Sequence changes in an antibody Fv modelled against the flagellar protein FlgN

Target, bacterial flagellar protein FlgN: MKDAIIELYEKGLCEKILLYDDLLNCFKKEKEALINMDLDNLWNISKEKDELCLKIDSIRQKIFAAAHFEPGQRHLAPVLIMERLPVNARSKFYELYHTLNKLKNEIDAIRKLNVRTVDHSLKFLDEIISIISGQARQDVIYNDRRRLNQSRSNMILSREV
Starting antibody Fv, heavy and light variable domains: VH: QVQLVESGGGSVQPGRSLRLSCEASGFTRDAIFAHWVRQPPGKGLEWVSSIMIGSSYKAYADSVKGRFTISRDNARNSLYLQMNSLRLEDTAFYYCAKLQLALDRFDKEEEYWGQGTLVTVSS VL: QSVLTQPPSASGTPGQRVTISCSGSSSNIGLGRVYWYQQLPGTAPKLLIYRTDERDSGVPDRFSGSRSGTSASLAISGLRSEDEADYYCAAHDGSPGSGLVFGTGTKVTVL

Backbone model:
């Protein structure tokens, strides 16, 4: 039982590594689509990101449910699992966690870059419209419509392994 | 130039053992997954075993579980398959494969295969 | 052990489009990583498509991949005689004790 739960956790972390690497690729595709102004592709990429985030969360929930070997399972953190591993297995588990953290950091970096790119483009358009119209401000509706929804992927990046 | 080269194949009698090696060269970063895949003559591809580099995770096909052992030597950048209690149905070309994930904004996913080594099990 | 299901054969005339299906499950194709391999007679398998729809270096753009749910597809447009080969899909399998799973293979014949 104990060895089976450890194997399930390791397999789950391996699956997460694959899914986070796919999510990173989605943000790379998003960067290219922003550069090319490809709105249809941006919509498809957004759906792909949502699907990946749901899969990652599903694996986290399965690991959490299967790790029910003590009361109070809601406090099951990676450090607690490491403390229960044989000493020779701890370095392998740490390496999985290190790889996941690297991926999360890389995704967060490119996500922030993509947000900045959109923000700069919107500010530039706002300035051009002000110059063309000869006024400082034209349209409250235009300002309201250019806000992008960036929050869906933040949920999965902020979750613990 | 990235290269994978398998070795250690040959002809053996049933019940004997062989050890396959896969030597990697030209890699600039570590692979995340390494695999052994076999192809019996005239048949399709069949997964044999996988190891995730940097963890204790190993997986085996049911047909080889308990008889085959995957291992690695990070210092030599080598992958091994120890094949014990060989059977007639283990006759196949054996390929090693390595998957390098991107893992950052600058790299891209790459996958490499060797050319294979033949294992023949016969009386 | 899981196996991805492919039609045993497919055929077309030069210039036609041939599509090869690959059926799996939520534990493999449903995770979204699908690979396609071409195997010419007497040679090792060659990667065509990785990550479902990305072509490996040097692969012509007449090869394309897609996935919907737990099924994947390889399309060969502008079929050429050199495309006559065996084609295999593969995916990582997230089931306990599993790793990589291959399709049953499809022999493509150019008429």
């Amino acid at each position: 039982m104990k060895d089976a739960i450890i194997e399930l956790y390791e397999k789950g972390l391996c699956e997460k590594i694959l899914l986070y690497d796919d999510l990173l690729n989605c943000f790379k595709k998003e960067k290219e689509a922003l550069i090319n102004m490809d709105l249809d592709n941006l919509w498809n990429i957004s759906k792909e990101k949502d699907e990946l985030c749901l899969k990652i969360d599903s694996i986290r929930q399965k690991i959490f449910a299967a790790a029910h070997f003590e009361p109070g399972q809601r406090h099951l953190a990676p450090v607690l699992i490491m403390e229960r591993l044989p000493v020779n297995a701890r370095s392998k588990f740490y390496e999985l966690y290190h790889t996941l953290n690297k991926l999360k950091n890389e995704i967060d970096a490119i996500r922030k870059l993509n947000v900045r790119t959109v923000d700069h483009s919107l500010k530039f358009l706002d300035e051009i419209i002000s110059i063309i119209s000869g006024q400082a401000r034209q349209d409250v509706i235009y300002n309201d419509r250019r806000r992008l929804n960036q929050s869906r992927s933040n949920m999965i990046l902020s979750r613990e392994v | 130039q990235v290269q994978l080269v398998e070795s250690g194949g040959g002809s053996v009698q049933p019940g004997r053992s062989l050890r396959l090696s896969c030597e990697a060269s030209g890699f600039t970063r570590d692979a995340i997954f390494a695999h052994w895949v076999r192809q019996p003559p005239g048949k399709g591809l069949e997964w044999v075993s996988s190891i995730m580099i940097g963890s204790s995770y190993k997986a085996y096909a049911d047909s080889v579980k308990g008889r085959f052992t995957i291992s690695r030597d990070n210092a030599r950048n080598s992958l091994y398959l120890q094949m014990n209690s060989l059977r007639l149905e283990d006759t196949a070309f054996y390929y090693c494969a390595k998957l390098q994930l991107a893992l950052d904004r600058f790299d891209k996913e790459e996958e490499y295969w060797g050319q294979g080594t033949l294992v023949t099990v016969s009386s | 052990q899981s196996v991805l299901t492919q039609p045993p054969s497919a055929s077309g005339t030069p210039g036609q489009r041939v599509t090869i299906s690959c059926s799996g499950s939520s534990s493999n194709i449903g995770l979204g990583r699908v690979y396609w391999y071409q195997q010419l007679p007497g040679t090792a398998p060659k990667l065509l498509i990785y990550r479902t729809d990305e072509r490996d270096s040097g692969v012509p753009d007449r090869f394309s991949g897609s996935r919907s749910g737990t099924s994947a597809s390889l399309a060969i447009s502008g079929l050429r005689s050199e495309d006559e080969a065996d084609y295999y899909c593969a995916a990582h399998d997230g089931s306990p004790g599993s790793g990589l799973v291959f399709g049953t293979g499809t022999k493509v014949t150019v008429l």

FlgN is a chaperone for flagellar proteins that are exported from the cell. All structures and binding outcomes described here were computed, not measured, and whether any design really binds is unknown. Residues are numbered sequentially along each chain.

The modelled site lay on helices. One stretch of the target ran from E10 to K29 and another from K92 to E106, with K55 at the edge. Nonpolar residues (C14, I17, L18, L96, L103) sat among acids (E10, D21, D22, E106) and lysines (K11, K28, K92). In the starting design, heavy M52 and Y57 covered C14, and heavy L101 lay against L18 and D21. Light R33 and R51 formed salt bridges with D21 and D22. This design was the first reference, and each later design was compared with the reference of its time.

1. The first design combined two CDR-L3 replacements, D to E at light position 93 and S to N at light position 95. It ranked lower than the reference, which was kept. D93 had made a backbone hydrogen bond to target K11, whereas E93 had no steady contact. N95 settled against E15, and light R51 gained a hydrogen bond to the backbone of D21, but contacts from heavy S56, light G30 and light R33 were lost. Glutamate keeps the charge of aspartate, so its greater length may have disturbed the loop.

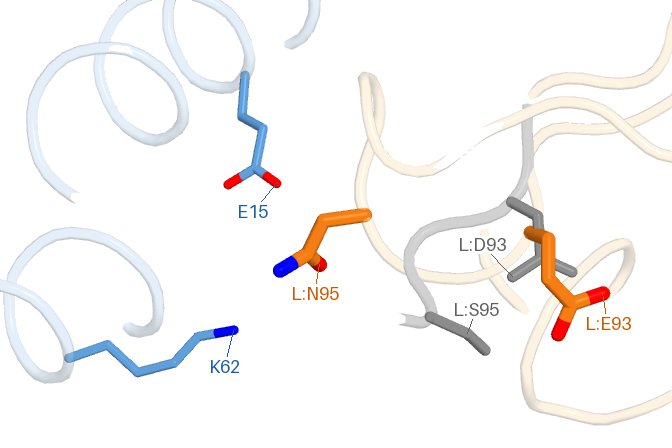
Close-up of light D93E and S95N, with the old binder laid onto the new pose (old side chains gray, new ones orange, target residues E15 and K62 blue). Each close-up shows one of several predicted models, with close polar atoms joined by dashes; the text goes by what most predictions agree on, which may be fewer bonds.

2. This design paired L to W at heavy position 103, in CDR-H3, with L to V at light position 31, in CDR-L1. It was predicted to bind far worse, and the reference stood. Heavy L103 had rested on T99 and L103 of the target and bonded to D21 through its backbone; light L31 had only grazed E15, L19 and K55. The model gave no reliable placement for the new pair. Tryptophan's bulk may have been too much for the space leucine filled, but the two changes were not separated.

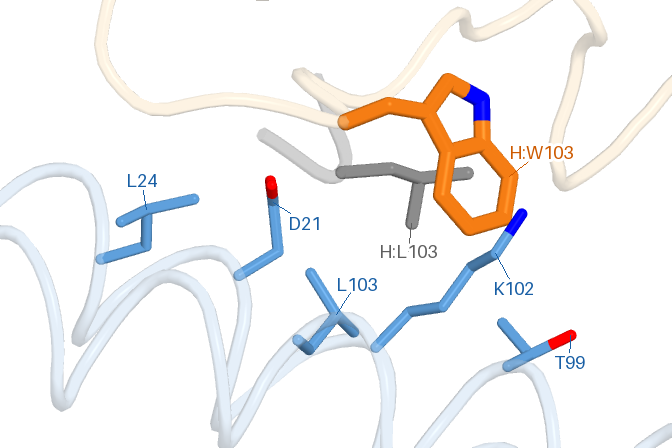
Close-up of heavy L103W with target residues D21, L24, T99, K102 and L103.

3. Two CDR-H3 replacements came next: L to Q at heavy position 101 and R to K at heavy position 105. Together they were predicted to impair binding severely, so neither was carried forward. L101 had covered L18 and D21, while R105 had paired with E106 and reached A109 and I110. No dependable pose remained to show what replaced those contacts. Polar glutamine probably suited L18 poorly, although lysine's share of the loss is unknown.

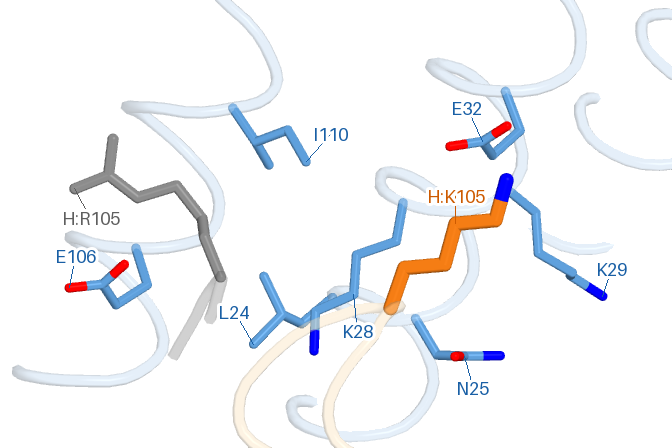
Close-up of heavy R105K, laid onto the earlier design's pose, with target residues L24, N25, K28, K29, E32, E106 and I110.

4. Y to E at heavy position 57, in CDR-H2, was joined by D to Y at heavy position 104, in CDR-H3. The design scored far below the reference, which was retained. Y57 had lain against K11 and C14; D104 had bonded to K28 through its backbone and touched E106. The new interface was not confidently modelled. A charged glutamate seems a poor partner for C14, but the contacts cannot divide the blame.

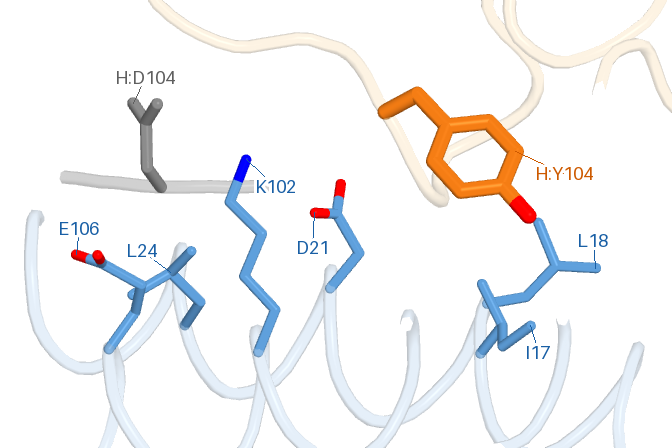
Close-up of heavy D104Y, laid onto the earlier design's pose, with target residues I17, L18, D21, L24, K102 and E106.

5. Here R to K at light position 33, in CDR-L1, accompanied D to E at light position 93. The complex was predicted to be strongly destabilized, and the reference did not change. R33 had formed salt bridges with D21 and D22 and covered L18, and D93 had held K11 through its backbone. Neither new residue could be placed with confidence. Lysine keeps the positive charge but is smaller than arginine, which may have weakened its hold on both acids and L18.

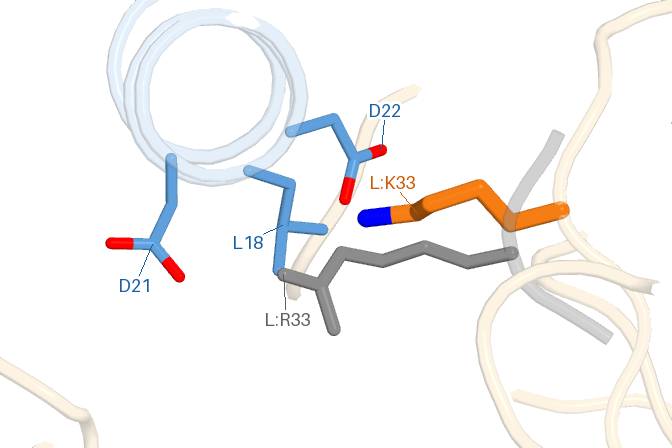
Close-up of light R33K, laid onto the earlier design's pose, with target residues L18, D21 and D22.

6. R to I at heavy position 105 was tried with L to S at light position 31. This design ranked far lower, and both replacements were dropped. R105 had paired with E106, and L31 had made light contact with E15, L19 and K55. No trustworthy arrangement emerged afterwards. Isoleucine has no charge to offer E106, a likely part of the loss, though serine may have contributed.

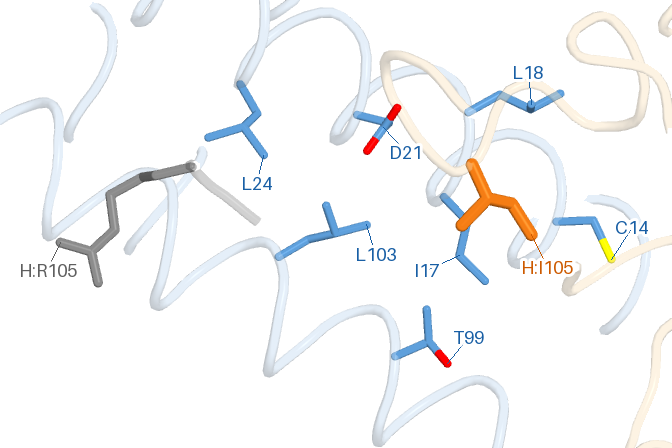
Close-up of heavy R105I, laid onto the earlier design's pose, with target residues C14, I17, L18, D21, L24, T99 and L103.

7. L to R at light position 31 was made alone. It was predicted to bind far worse than the reference, which remained in place. Leucine's contacts with E15, L19 and K55 had been slight, yet the model lost its confident pose once arginine took over. A positive charge near K55 may have been repelled, even with E15 close by.

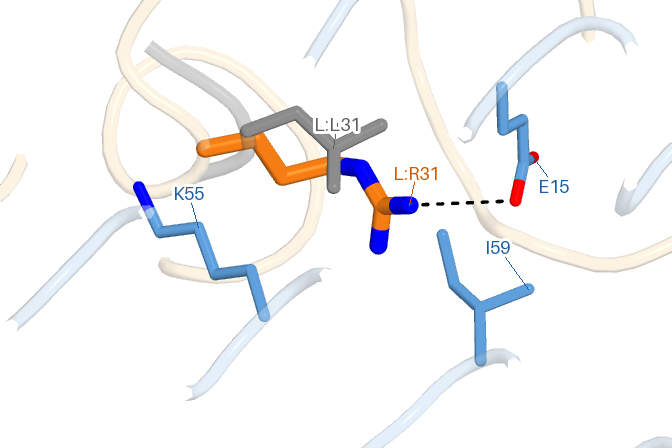
Close-up of light L31R with target residues E15, K55 and I59.

8. D to I at heavy position 104 was also a single replacement. It was predicted to impair binding greatly, and aspartate was kept. D104 had bonded to K28 through its backbone and touched E106; I104 had no reliable placement. Isoleucine removed a negative charge near K28, which may have mattered.

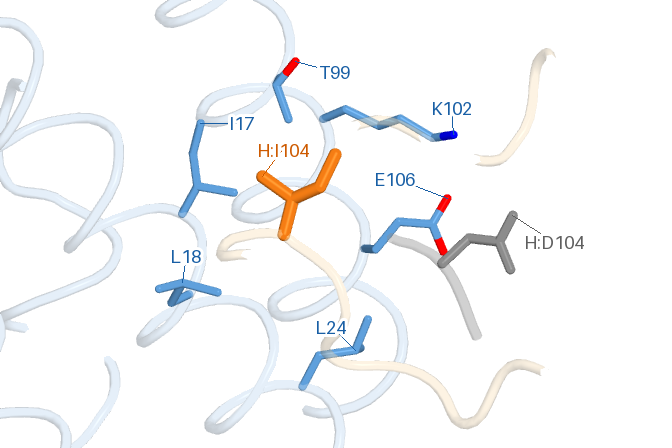
Close-up of heavy D104I, laid onto the earlier design's pose, with target residues I17, L18, L24, T99, K102 and E106.

9. R to F at heavy position 105 stood alone. It scored below the reference, which was not replaced. The binder adopted a different pose, in which F105 lay against K104, N105 and D108, and the arginine's salt bridge with E106 was gone. Uncharged phenylalanine could not restore that pairing, a plausible reason for the decline.

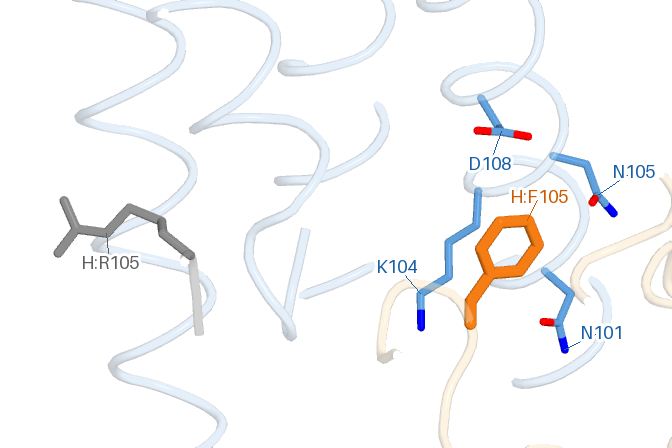
Close-up of heavy R105F, with the old binder laid onto the new pose, and target residues N101, K104, N105 and D108.

10. S to G at heavy position 56, in CDR-H2, was combined with S to L at light position 98, in CDR-L3. The pair was predicted to improve binding, and both replacements passed into a new reference. G56 gave up the serine's hydrogen bond to E10 and its contact with K92, keeping only a faint touch on E95. Backbone bonds to K11 from light positions 93 and 98 also disappeared, but L98 now covered C14 and I17. That nonpolar match may have outweighed the losses, though the two changes were never tested apart.

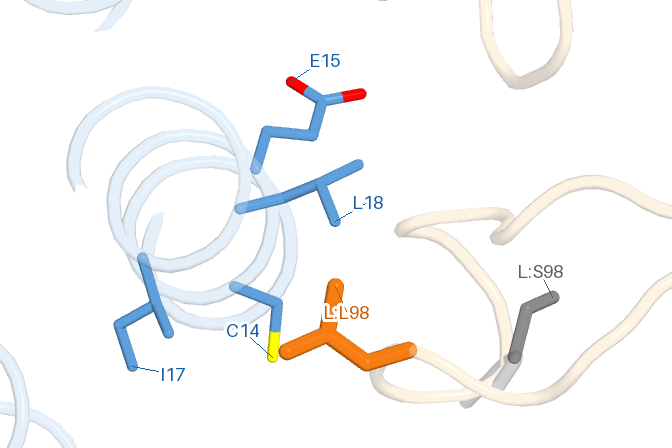
Close-up of light S98L, with the old binder laid onto the new pose, and target residues C14, E15, I17 and L18.

11. Against this new reference, M to L at heavy position 52, in CDR-H2, was predicted to destabilize the complex markedly. Methionine was retained. M52 had rested firmly on I17 and L96, whereas L52 met them and C14 only weakly, and heavy A102 lost its backbone bond to D21. Both side chains are nonpolar, so methionine's longer, unbranched shape may have been what suited the site.

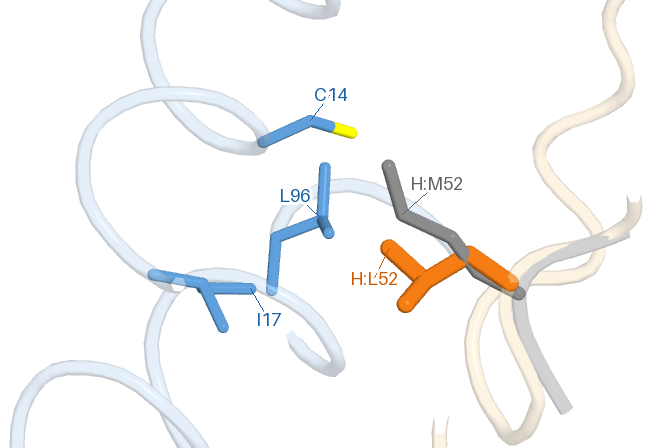
Close-up of heavy M52L, with the old binder laid onto the new pose, and target residues C14, I17 and L96.

12. A to S at heavy position 102, in CDR-H3, ranked level with the reference, and alanine stayed. A102 had bonded to D21 and K28 through its backbone and touched L24 and N25. S102 kept the backbone bond to D21 and added side-chain hydrogen bonds to D21 and N25, while light E54 lost its bond to N25. These gains and losses may have roughly cancelled.

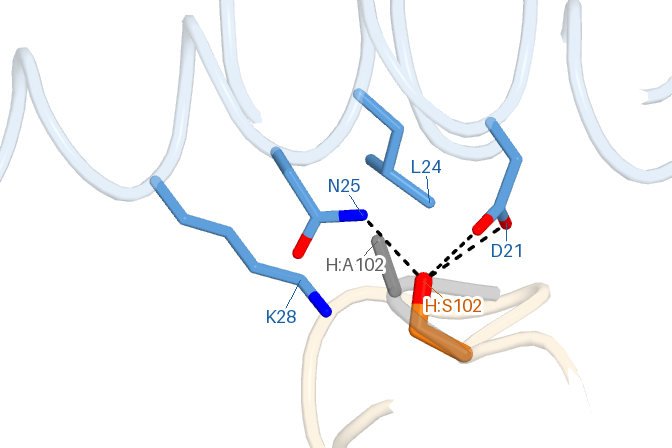
Close-up of heavy A102S with target residues D21, L24, N25 and K28.

13. P to L at light position 96, in CDR-L3, was predicted to bind better and became part of the next reference. Neither proline nor leucine made a steady contact with the target. Elsewhere, light S27 gained a hydrogen bond to K11 and heavy R105 lost its salt bridge with E106. The contacts do not clearly explain the improvement; an indirect effect on the loop is possible.

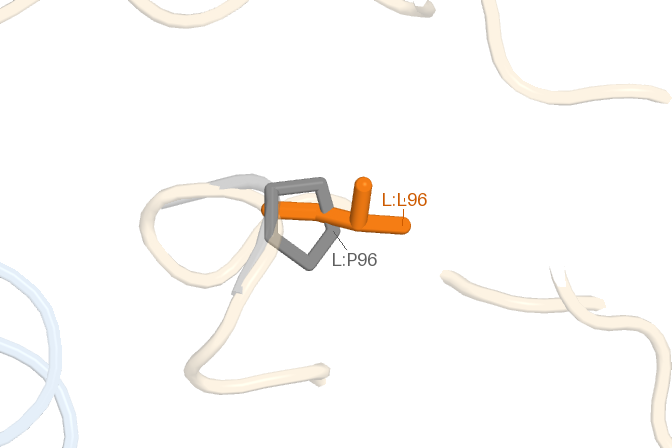
Close-up of light P96L, where no target residue is close enough to be drawn.

14. H to W at light position 92, in CDR-L3, scored far below the reference, so histidine was kept. Both residues lay against L18. With tryptophan, however, light L31 and R33 lost their own contacts with L18, and heavy M52 lost L96. The larger ring system may have crowded these neighbors.

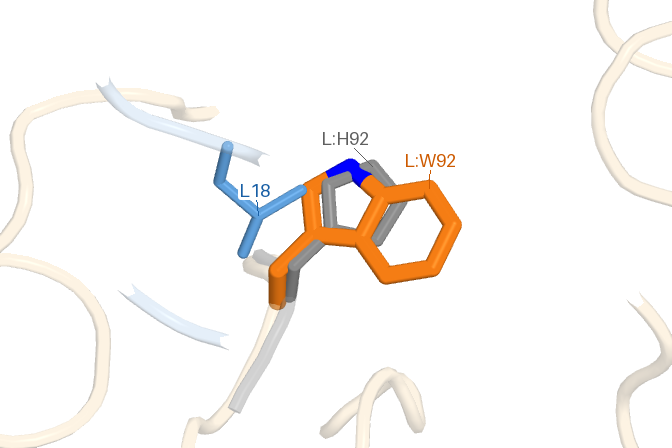
Close-up of light H92W with target residue L18.

The best design overall was therefore the start with heavy S56G, light S98L and light P96L, and it was predicted to bind far better than the starting design.

Final antibody Fv, heavy and light variable domains: VH: QVQLVESGGGSVQPGRSLRLSCEASGFTRDAIFAHWVRQPPGKGLEWVSSIMIGSGYKAYADSVKGRFTISRDNARNSLYLQMNSLRLEDTAFYYCAKLQLALDRFDKEEEYWGQGTLVTVSS VL: QSVLTQPPSASGTPGQRVTISCSGSSSNIGLGRVYWYQQLPGTAPKLLIYRTDERDSGVPDRFSGSRSGTSASLAISGLRSEDEADYYCAAHDGSLGLGLVFGTGTKVTVL

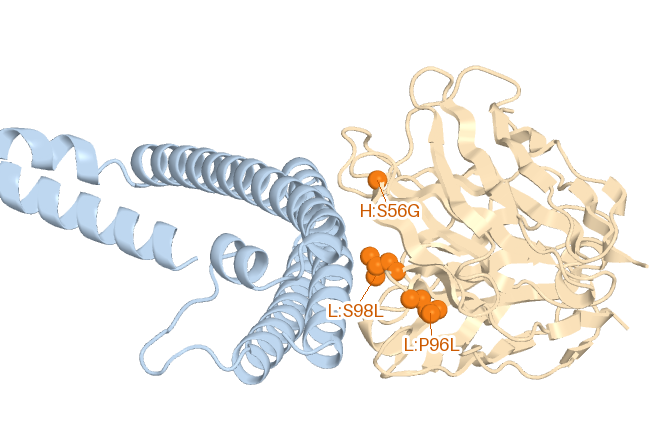
The whole final complex, with the target pale blue, the binder pale orange and the side chains that differ from the start shown as orange spheres.

The predictions favored a binder that covers the nonpolar strip with side chains of fitting shape. Heavy M52 served I17 and L96 better than leucine did, and light L98 met C14, I17 and L18, though its benefit was seen only alongside S56G. Light H92 suited L18 better than bulkier tryptophan. At light position 31, leucine was favored over arginine; valine and serine failed only in combinations.

Around D21 and D22, the final model kept light R33 and R51 in salt bridges. Lysine at position 33 is a doubtful substitute, tested only with D93E. Heavy A102 could become serine at no predicted cost. Aspartate was favored at heavy position 104, near K28, since isoleucine alone fared far worse.

No replacement of heavy R105 helped, yet only phenylalanine was tested alone, and the final model lacked the salt bridge with E106, so that bond does not appear essential. Heavy L101, L103 and Y57 are also best left alone, with the caution that their replacements were all paired with others. Finally, light P96L is a reminder that a residue without target contact can still shift the prediction.